# Shaping a minibinder for an ArsA HSP20-like domain

Target, the ArsA HSP20-like domain-containing protein from Acidianus (possibly one domain of it): MSYTAIDDPDVDIISTKKYLKVFVDLRGKDLQVDKLLLRADNLHIYIYDPISNMIIKIINLPEIVEPLSLTINQRNDTITLTVKKINY

Starting binder, 89 residues: LIDILEQLIQQYKGNPNIQELARELMEEIKEIEELISEEQKEQYERNFNQMKEAIKEEVKRGNEERLENVLRMLLEMLREIRENLKQQQ

Predicted starting complex, target first:
Amino acid sequence: MSYTAIDDPDVDIISTKKYLKVFVDLRGKDLQVDKLLLRADNLHIYIYDPISNMIIKIINLPEIVEPLSLTINQRNDTITLTVKKINY
Amino acid sequence: LIDILEQLIQQYKGNPNIQELARELMEEIKEIEELISEEQKEQYERNFNQMKEAIKEEVKRGNEERLENVLRMLLEMLREIRENLKQQQ
Repeated sequence: MSYTAIDDPDVDIISTKKYLKVFVDLRGKDLQVDKLLLRADNLHIYIYDPISNMIIKIINLPEIVEPLSLTINQRNDTITLTVKKINY
Repeated sequence: LIDILEQLIQQYKGNPNIQELARELMEEIKEIEELISEEQKEQYERNFNQMKEAIKEEVKRGNEERLENVLRMLLEMLREIRENLKQQQ
């Protein structure tokens, strides 16, 4: 695997009444998107690549969420995340 | 990142959990810096800057329990990174 630095991925966050929807654009990053590991806490989503042994992104969330509500949809080179707000 | 972890130890004298997590994080970072190649330095510097920003945001929010959770998550991730780097040597 190459040790070339990975450019910071584009992240877009849409806030609805009950949920945050997070879109992560990984196009052109030379990643196996289906192998990425995602973890959450109340205000962050952590994207880790175990193949390159690096953190791809720590996403700061604008509102407090329930980490166990995190759902992940991977489509090609994009990840769509949905997480429920605690204080909606 | 080391600089903010040192500040946490001084700022949170009433919270030994935060202090201990900060010290453990500093140790993991120093070990990782000794193990990474020059080609990896730029990416790990970005990783450390992202961790620093996450910590700064939690300090601003003032919730010590959430700060502990962030530090604990970062520590787990750094330990995985350090262990994998040692196996690759």

The site is a patch of target strands and loops, with Y46, Y48, I55 and I58 offering nonpolar surface and R39 and N53 offering polar groups. Binder helices 3 and 4 lie across it. Every structure and outcome here is a computed prediction, with no measurement behind it.

Each trial makes one or more swaps in the parent sequence, meaning the best design so far. Target residues are marked as such; all others are the binder's.

## The central strands and their rim

Problem 1. M51 rests on target I55. True or false: M51F is predicted to cost some binding.

Solution. True, predicted binding drops. No reliable bound structure emerges, but a rigid ring may fit poorly where methionine can bend.

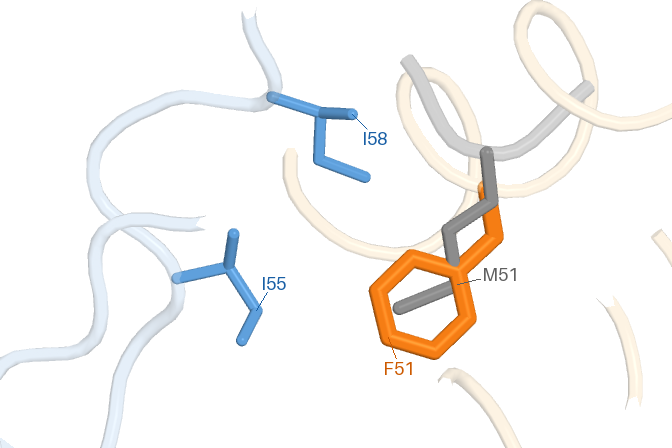
M51F near target I55 and I58, with the old side chain gray, the new one orange and target residues blue. Only one of the repeated predictions is pictured each time, with dashes for its possible hydrogen bonds; a bond that most other predictions lack is treated as absent in the text.

Problem 2. R66 grazes target N42, L43 and I64. Summarise the predicted consequence of R66Q.

Solution. Essentially unaltered binding, so the parent sequence stays. Glutamine settles against target N42, and the positive charge seems dispensable.

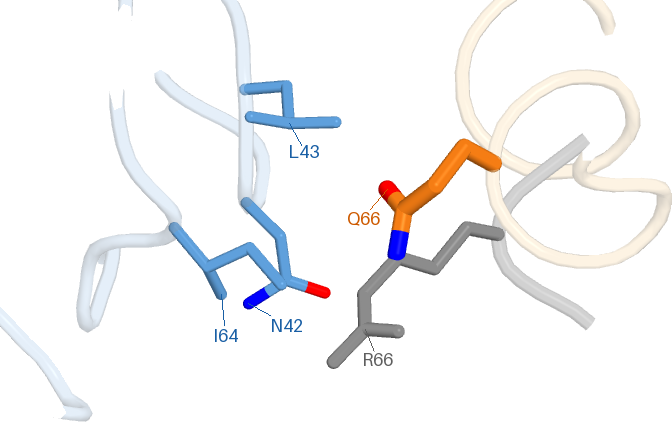
R66Q beside target N42, L43 and I64.

Problem 3. M73 lies against target R39 and Y46; N84 hydrogen-bonds to target Y48 and N53. Is M73W with N84Y bad news for binding?

Solution. Yes, the prediction is very bad news. No convincing complex forms. Either bulky ring could crowd the interface.

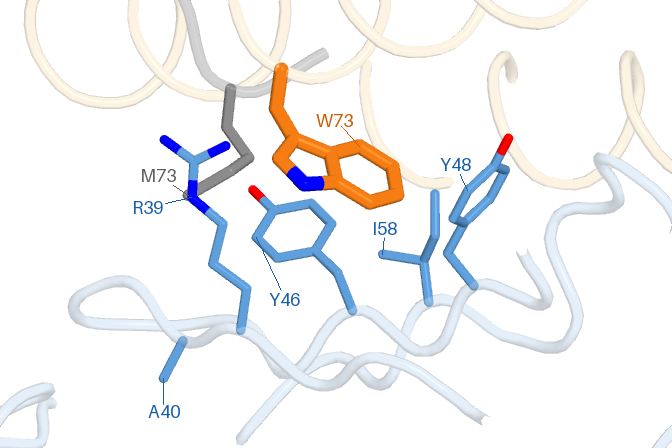
M73W among target R39, Y46 and Y48.

## Helix 3 and the target backbone

Problem 4. Q43 touches target M54 and hydrogen-bonds to the target I6 backbone; R66 skims target N42, L43 and I64. What would you expect Q43M with R66K to do to binding?

Solution. Probably strengthen it; this becomes the parent sequence. M43 meets target M54, and K66 meets target N42 and I64. R46 gains a salt bridge to target D8 and bonds to the backbone of target I55 and I56, while Y44 loses its backbone bond to target N53. Nonpolar contact between methionines may help, but neither swap is isolated.

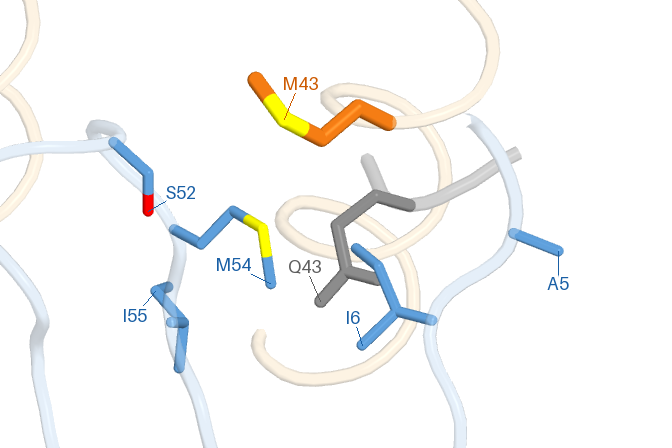
Q43M near target I6 and M54.

Problem 5. Q50 bonds to the backbone of target I55 and I58, V70 brushes target D41, H44 and Y46, and I81 contacts target Y48 and N53. Can you order Q50R, V70K and I81D together without worrying about binding?

Solution. No, predicted binding falls steeply, and the binder's placement becomes uncertain. Burying any of these new charges could be costly.

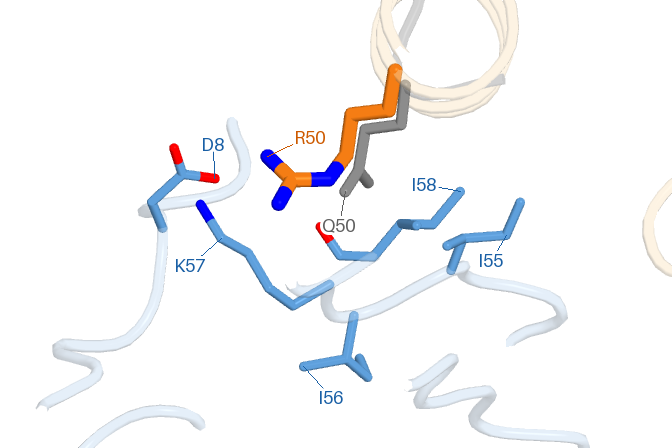
Q50R, overlaid on the parent's pose, near target D8, I55 and I58.

Problem 6. E42 has no stable target partner, and E57 just reaches target N60. Does E42R with E57W make a weaker binder?

Solution. Yes, a much weaker one is predicted. W57 leans on target N60, and Y44 and I81 gain contacts, but R46, N47 and Q50 lose bonds to the target backbone. Helix 3 may have shifted unfavorably.

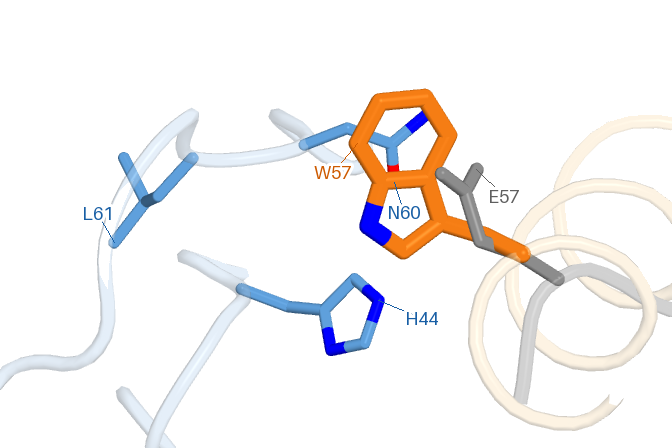
E57W near target H44, N60 and L61.

## Polar contacts along both helices

Problem 7. V70 lightly contacts target D41, H44 and Y46; E80 forms a salt bridge with target R39. True or false: V70T with E80M would cost binding.

Solution. False; predicted binding improves, and both swaps carry forward. T70 hydrogen-bonds to target D41, M80 covers target Y48, and N69 bonds to target N42. E76 takes over the salt bridge, perhaps freeing position 80 for nonpolar contact, although R46 loses its recently gained bonds. Either swap could be responsible.

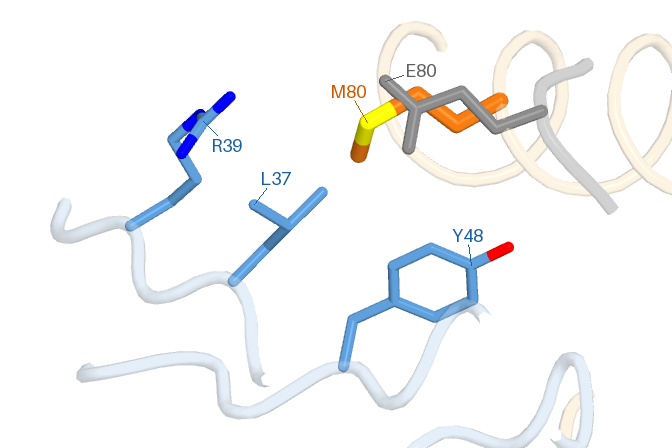
E80M beside target L37, R39 and Y48.

Problem 8. N47 bonds to the target backbone at N53 and I55, as Q50 does at target I55 and I58. Summarise the consequence of N47Y with Q50E.

Solution. Greatly reduced predicted binding, with no dependable docking. Both side-chain amides disappear, which plausibly breaks the pairing with the target backbone.

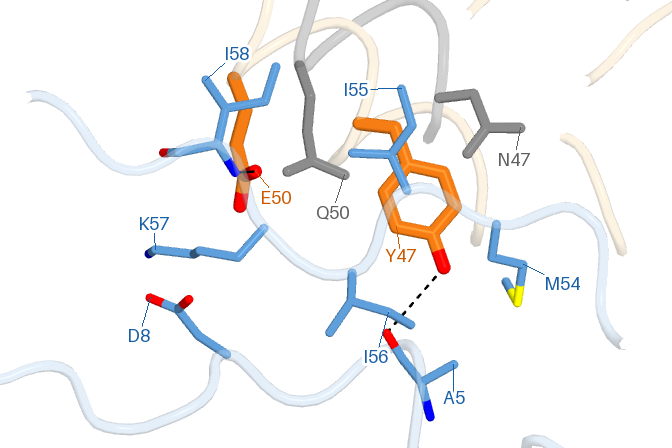
N47Y and Q50E along target M54 through I58.

Problem 9. R46 touches target Y3 and M54 and pairs with target D7; Q50 bonds to the backbone of target I55 and I58. Is R46H with Q50N bad news?

Solution. Yes, predicted binding weakens. H46 keeps only target M54, and N50 touches target I58 without those bonds. The shorter side chains probably cannot reach their polar partners.

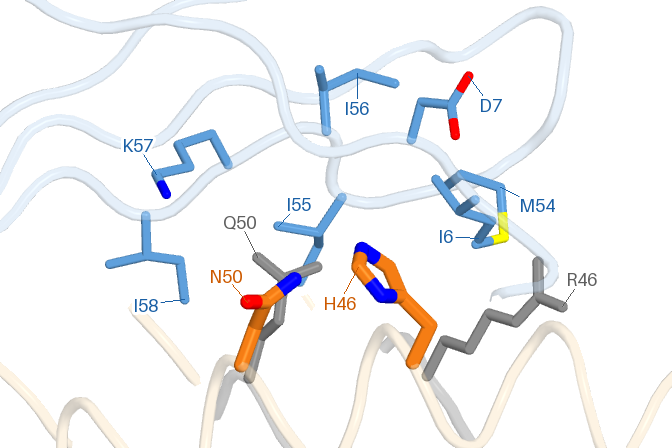
R46H and Q50N near target D7, M54, I55 and I58.

Problem 10. M43 sits on target M54, and N69 bonds to target N42. What should M43D with N69D do to binding, if anything?

Solution. It is expected to weaken it. D43 still meets target M54, D69 only skims target D41 and N42, and T70 loses its hydrogen bond. Negative charge may be unwelcome against methionine, near another aspartate, or both.

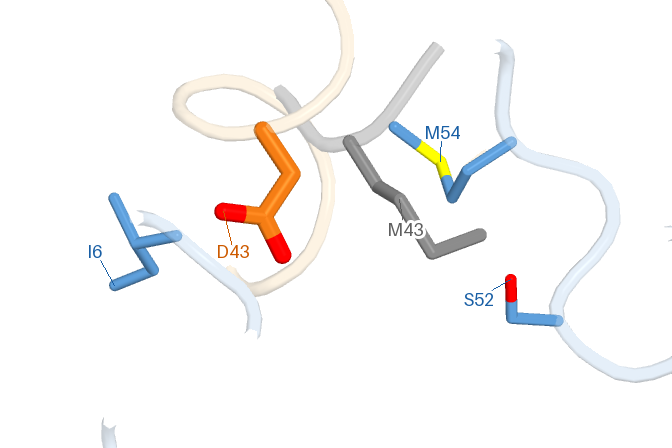
M43D beside target I6, S52 and M54.

## Around target L43

Problem 11. R61 leans on target L43. Can you order R61L without fear of losing binding?

Solution. Yes, predicted binding holds steady, though the swap is not kept. Leucine touches the same residue, suggesting that this contact needs no charge.

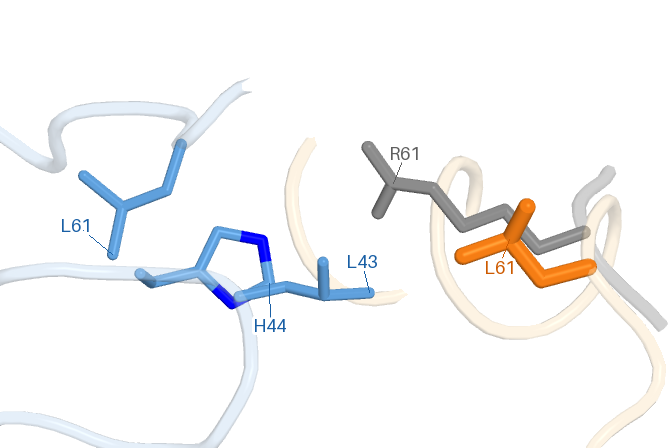
R61L near target L43 and H44.

Problem 12. K66 contacts target N42 and I64. Does K66T make this a weaker binder?

Solution. It is predicted to be stronger, in fact, and T66 joins the parent sequence. It nestles against target L43, while T70 loses its bond to target D41 and I81 leaves target Y48. A compact side chain may suit this loop, but the contacts do not clearly explain the gain.

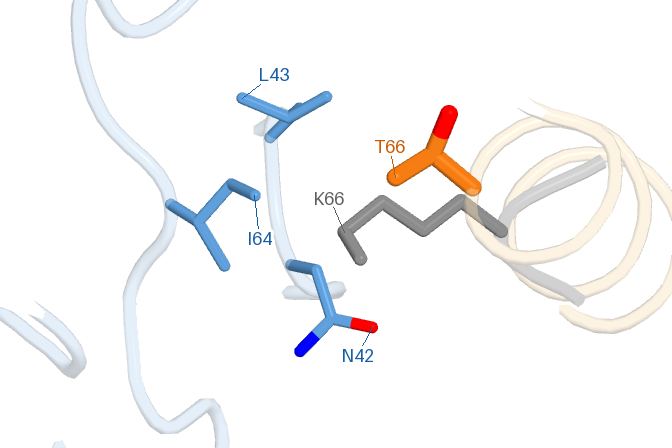
K66T beside target N42, L43 and I64.

Problem 13. R46 now grazes target D7 and M54, E58 touches target H44, and R61 touches target L43. True or false: combining R46K, E58Q and R61N would cost binding.

Solution. False; predicted binding is about the same, and the parent sequence stands. K46 meets target M54, Q58 keeps target H44, and N61 hardly reaches target L43. T70 regains its bond to target D41, so small gains and losses may cancel.

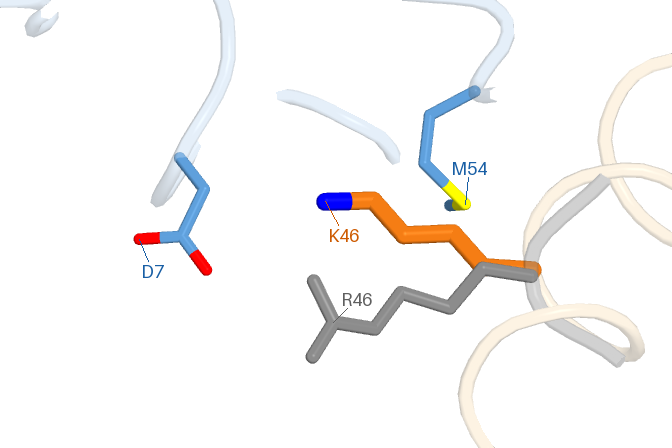
R46K near target D7 and M54.

## Around target Y46, Y48 and I55

Problem 14. M77 lies across target Y46, Y48 and I55. Summarise the consequence of M77L.

Solution. Little change in predicted binding, so M77 stays. Leucine keeps both target tyrosines but not target I55, while I81 regains target Y48. Either nonpolar residue appears adequate.

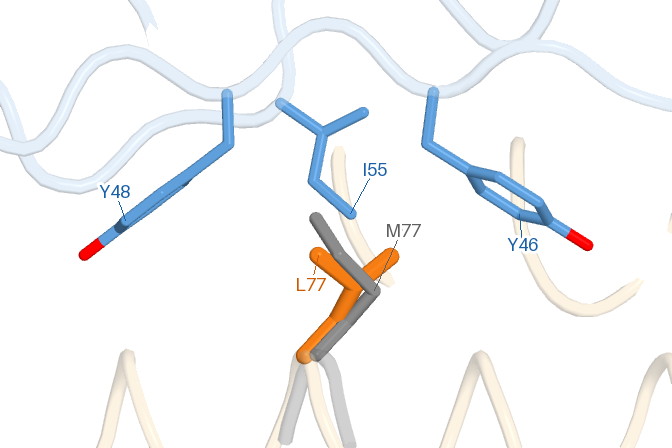
M77L among target Y46, Y48 and I55.

Problem 15. N47 bonds to the backbone of target N53 and I55; M80 covers target Y48. Is N47R with M80K bad news?

Solution. Yes, very bad news for predicted binding, and no trustworthy arrangement emerges. Arginine may be too long for asparagine's bonds, and lysine may be repelled by target R39.

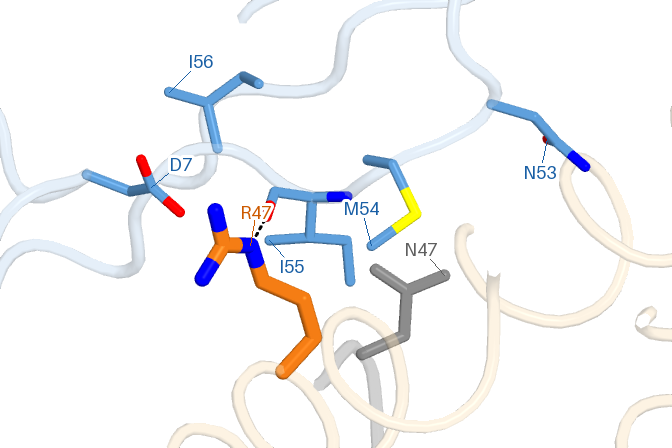
N47R near target N53, M54 and I55.

Problem 16. M51 contacts target I55, and L74 brushes target Y46 and I58. What would you expect from M51P with L74P?

Solution. Far weaker predicted binding. P51 touches target I55 and I58, and P74 touches target Y46, so their contacts do not explain it. Proline lacks the backbone NH that helices use and probably distorts one or both.

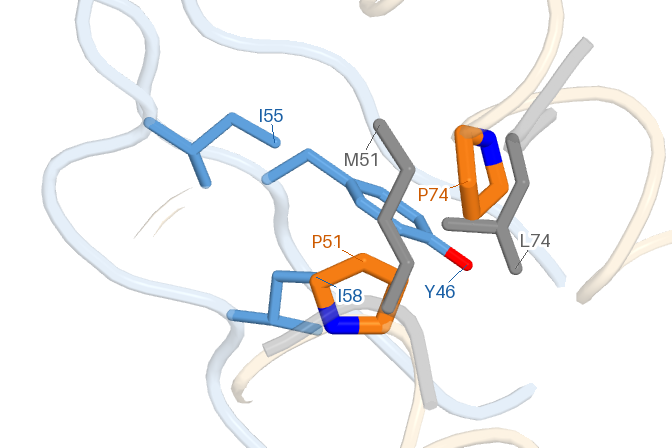
M51P and L74P near target Y46, I55 and I58.

Problem 17. T70 rests against target H44. Can you order T70I without risking binding?

Solution. No, binding is expected to drop. Isoleucine reaches target H44 and Y46, but Q50 loses contact with target I58, and M77 with target Y48. The extra bulk may displace the helices.

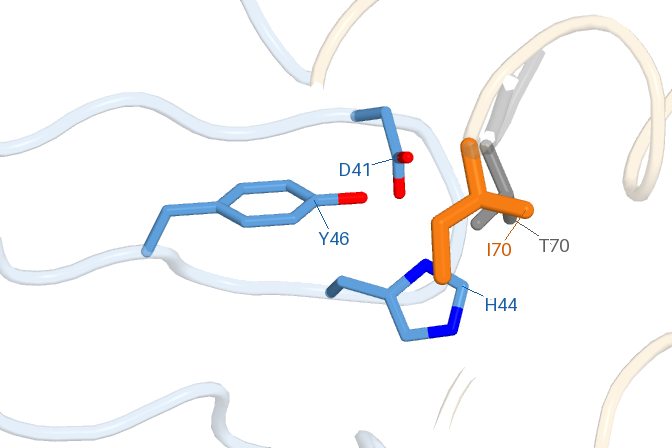
T70I beside target D41, H44 and Y46.

Problem 18. Y44 hydrogen-bonds to target N53; Q50 bonds to the target I55 backbone and touches target I58; M77 contacts target Y46, Y48 and I55. Do Y44F, Q50L and M77L together weaken the binder?

Solution. No, modelled binding strengthens, and all three are kept. F44 rests on target N53, L50 on target I55 and I58, and L77 on target Y48 and I55. R46 again bonds to the backbone of target I55 and I56, though I81 leaves target N53. Leucine at 50 plausibly suits the isoleucines while R46 satisfies the backbone. M77L alone is neutral, which points to the other swaps or to the combination.

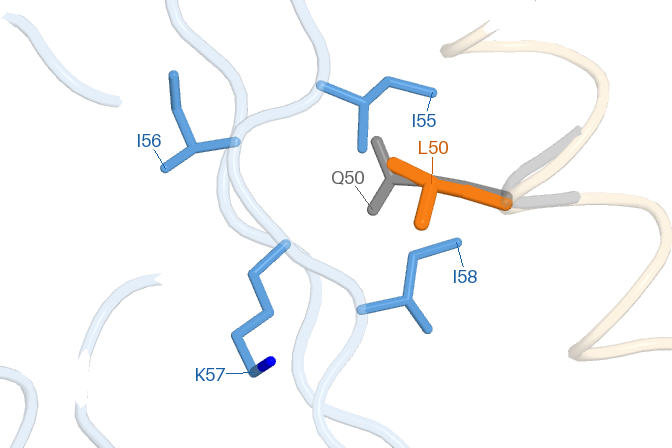
Q50L along target I55 through I58.

## The whole interface

The best design comes from trial 18 and is predicted to bind far better than the start. It carries Q43M, Y44F, Q50L, R66T, V70T, M77L and E80M.

Final sequence: LIDILEQLIQQYKGNPNIQELARELMEEIKEIEELISEEQKEMFERNFNLMKEAIKEEVKRGNEETLENTLRMLLELLRMIRENLKQQQ

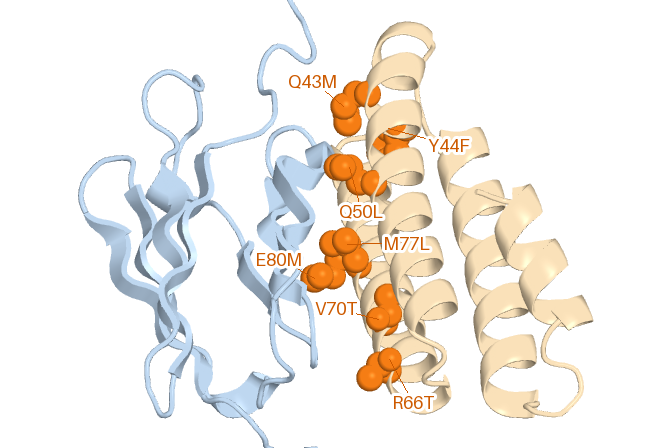
The final complex, with the target pale blue, the binder pale orange and side chains changed from the start as orange spheres.

The predictions favor a nonpolar center: L50, M51, M73, L74, L77 and I81 over target Y46, Y48, I55 and I58, with M43 and F44 alongside near target N53. Around it they favor polar groups with suitable reach. R46 and the amide of N47 bond to the target backbone, N69 to target N42, and N84 and Q88 to the target's P50 to N53 stretch, while acidic E76 pairs with target R39. Compact threonine does well at 66 and 70, and position 61 is tolerant.

The predictions argue against extra bulk at 51 and 70. Less certainly, because these swaps come in groups, they also disfavor helix prolines, large rings at 73 and 84, replacing N47, combining E42R with E57W, shortening 46 and 50 together, and new charges at 43, 50, 69, 70 or 81, or lysine at 80.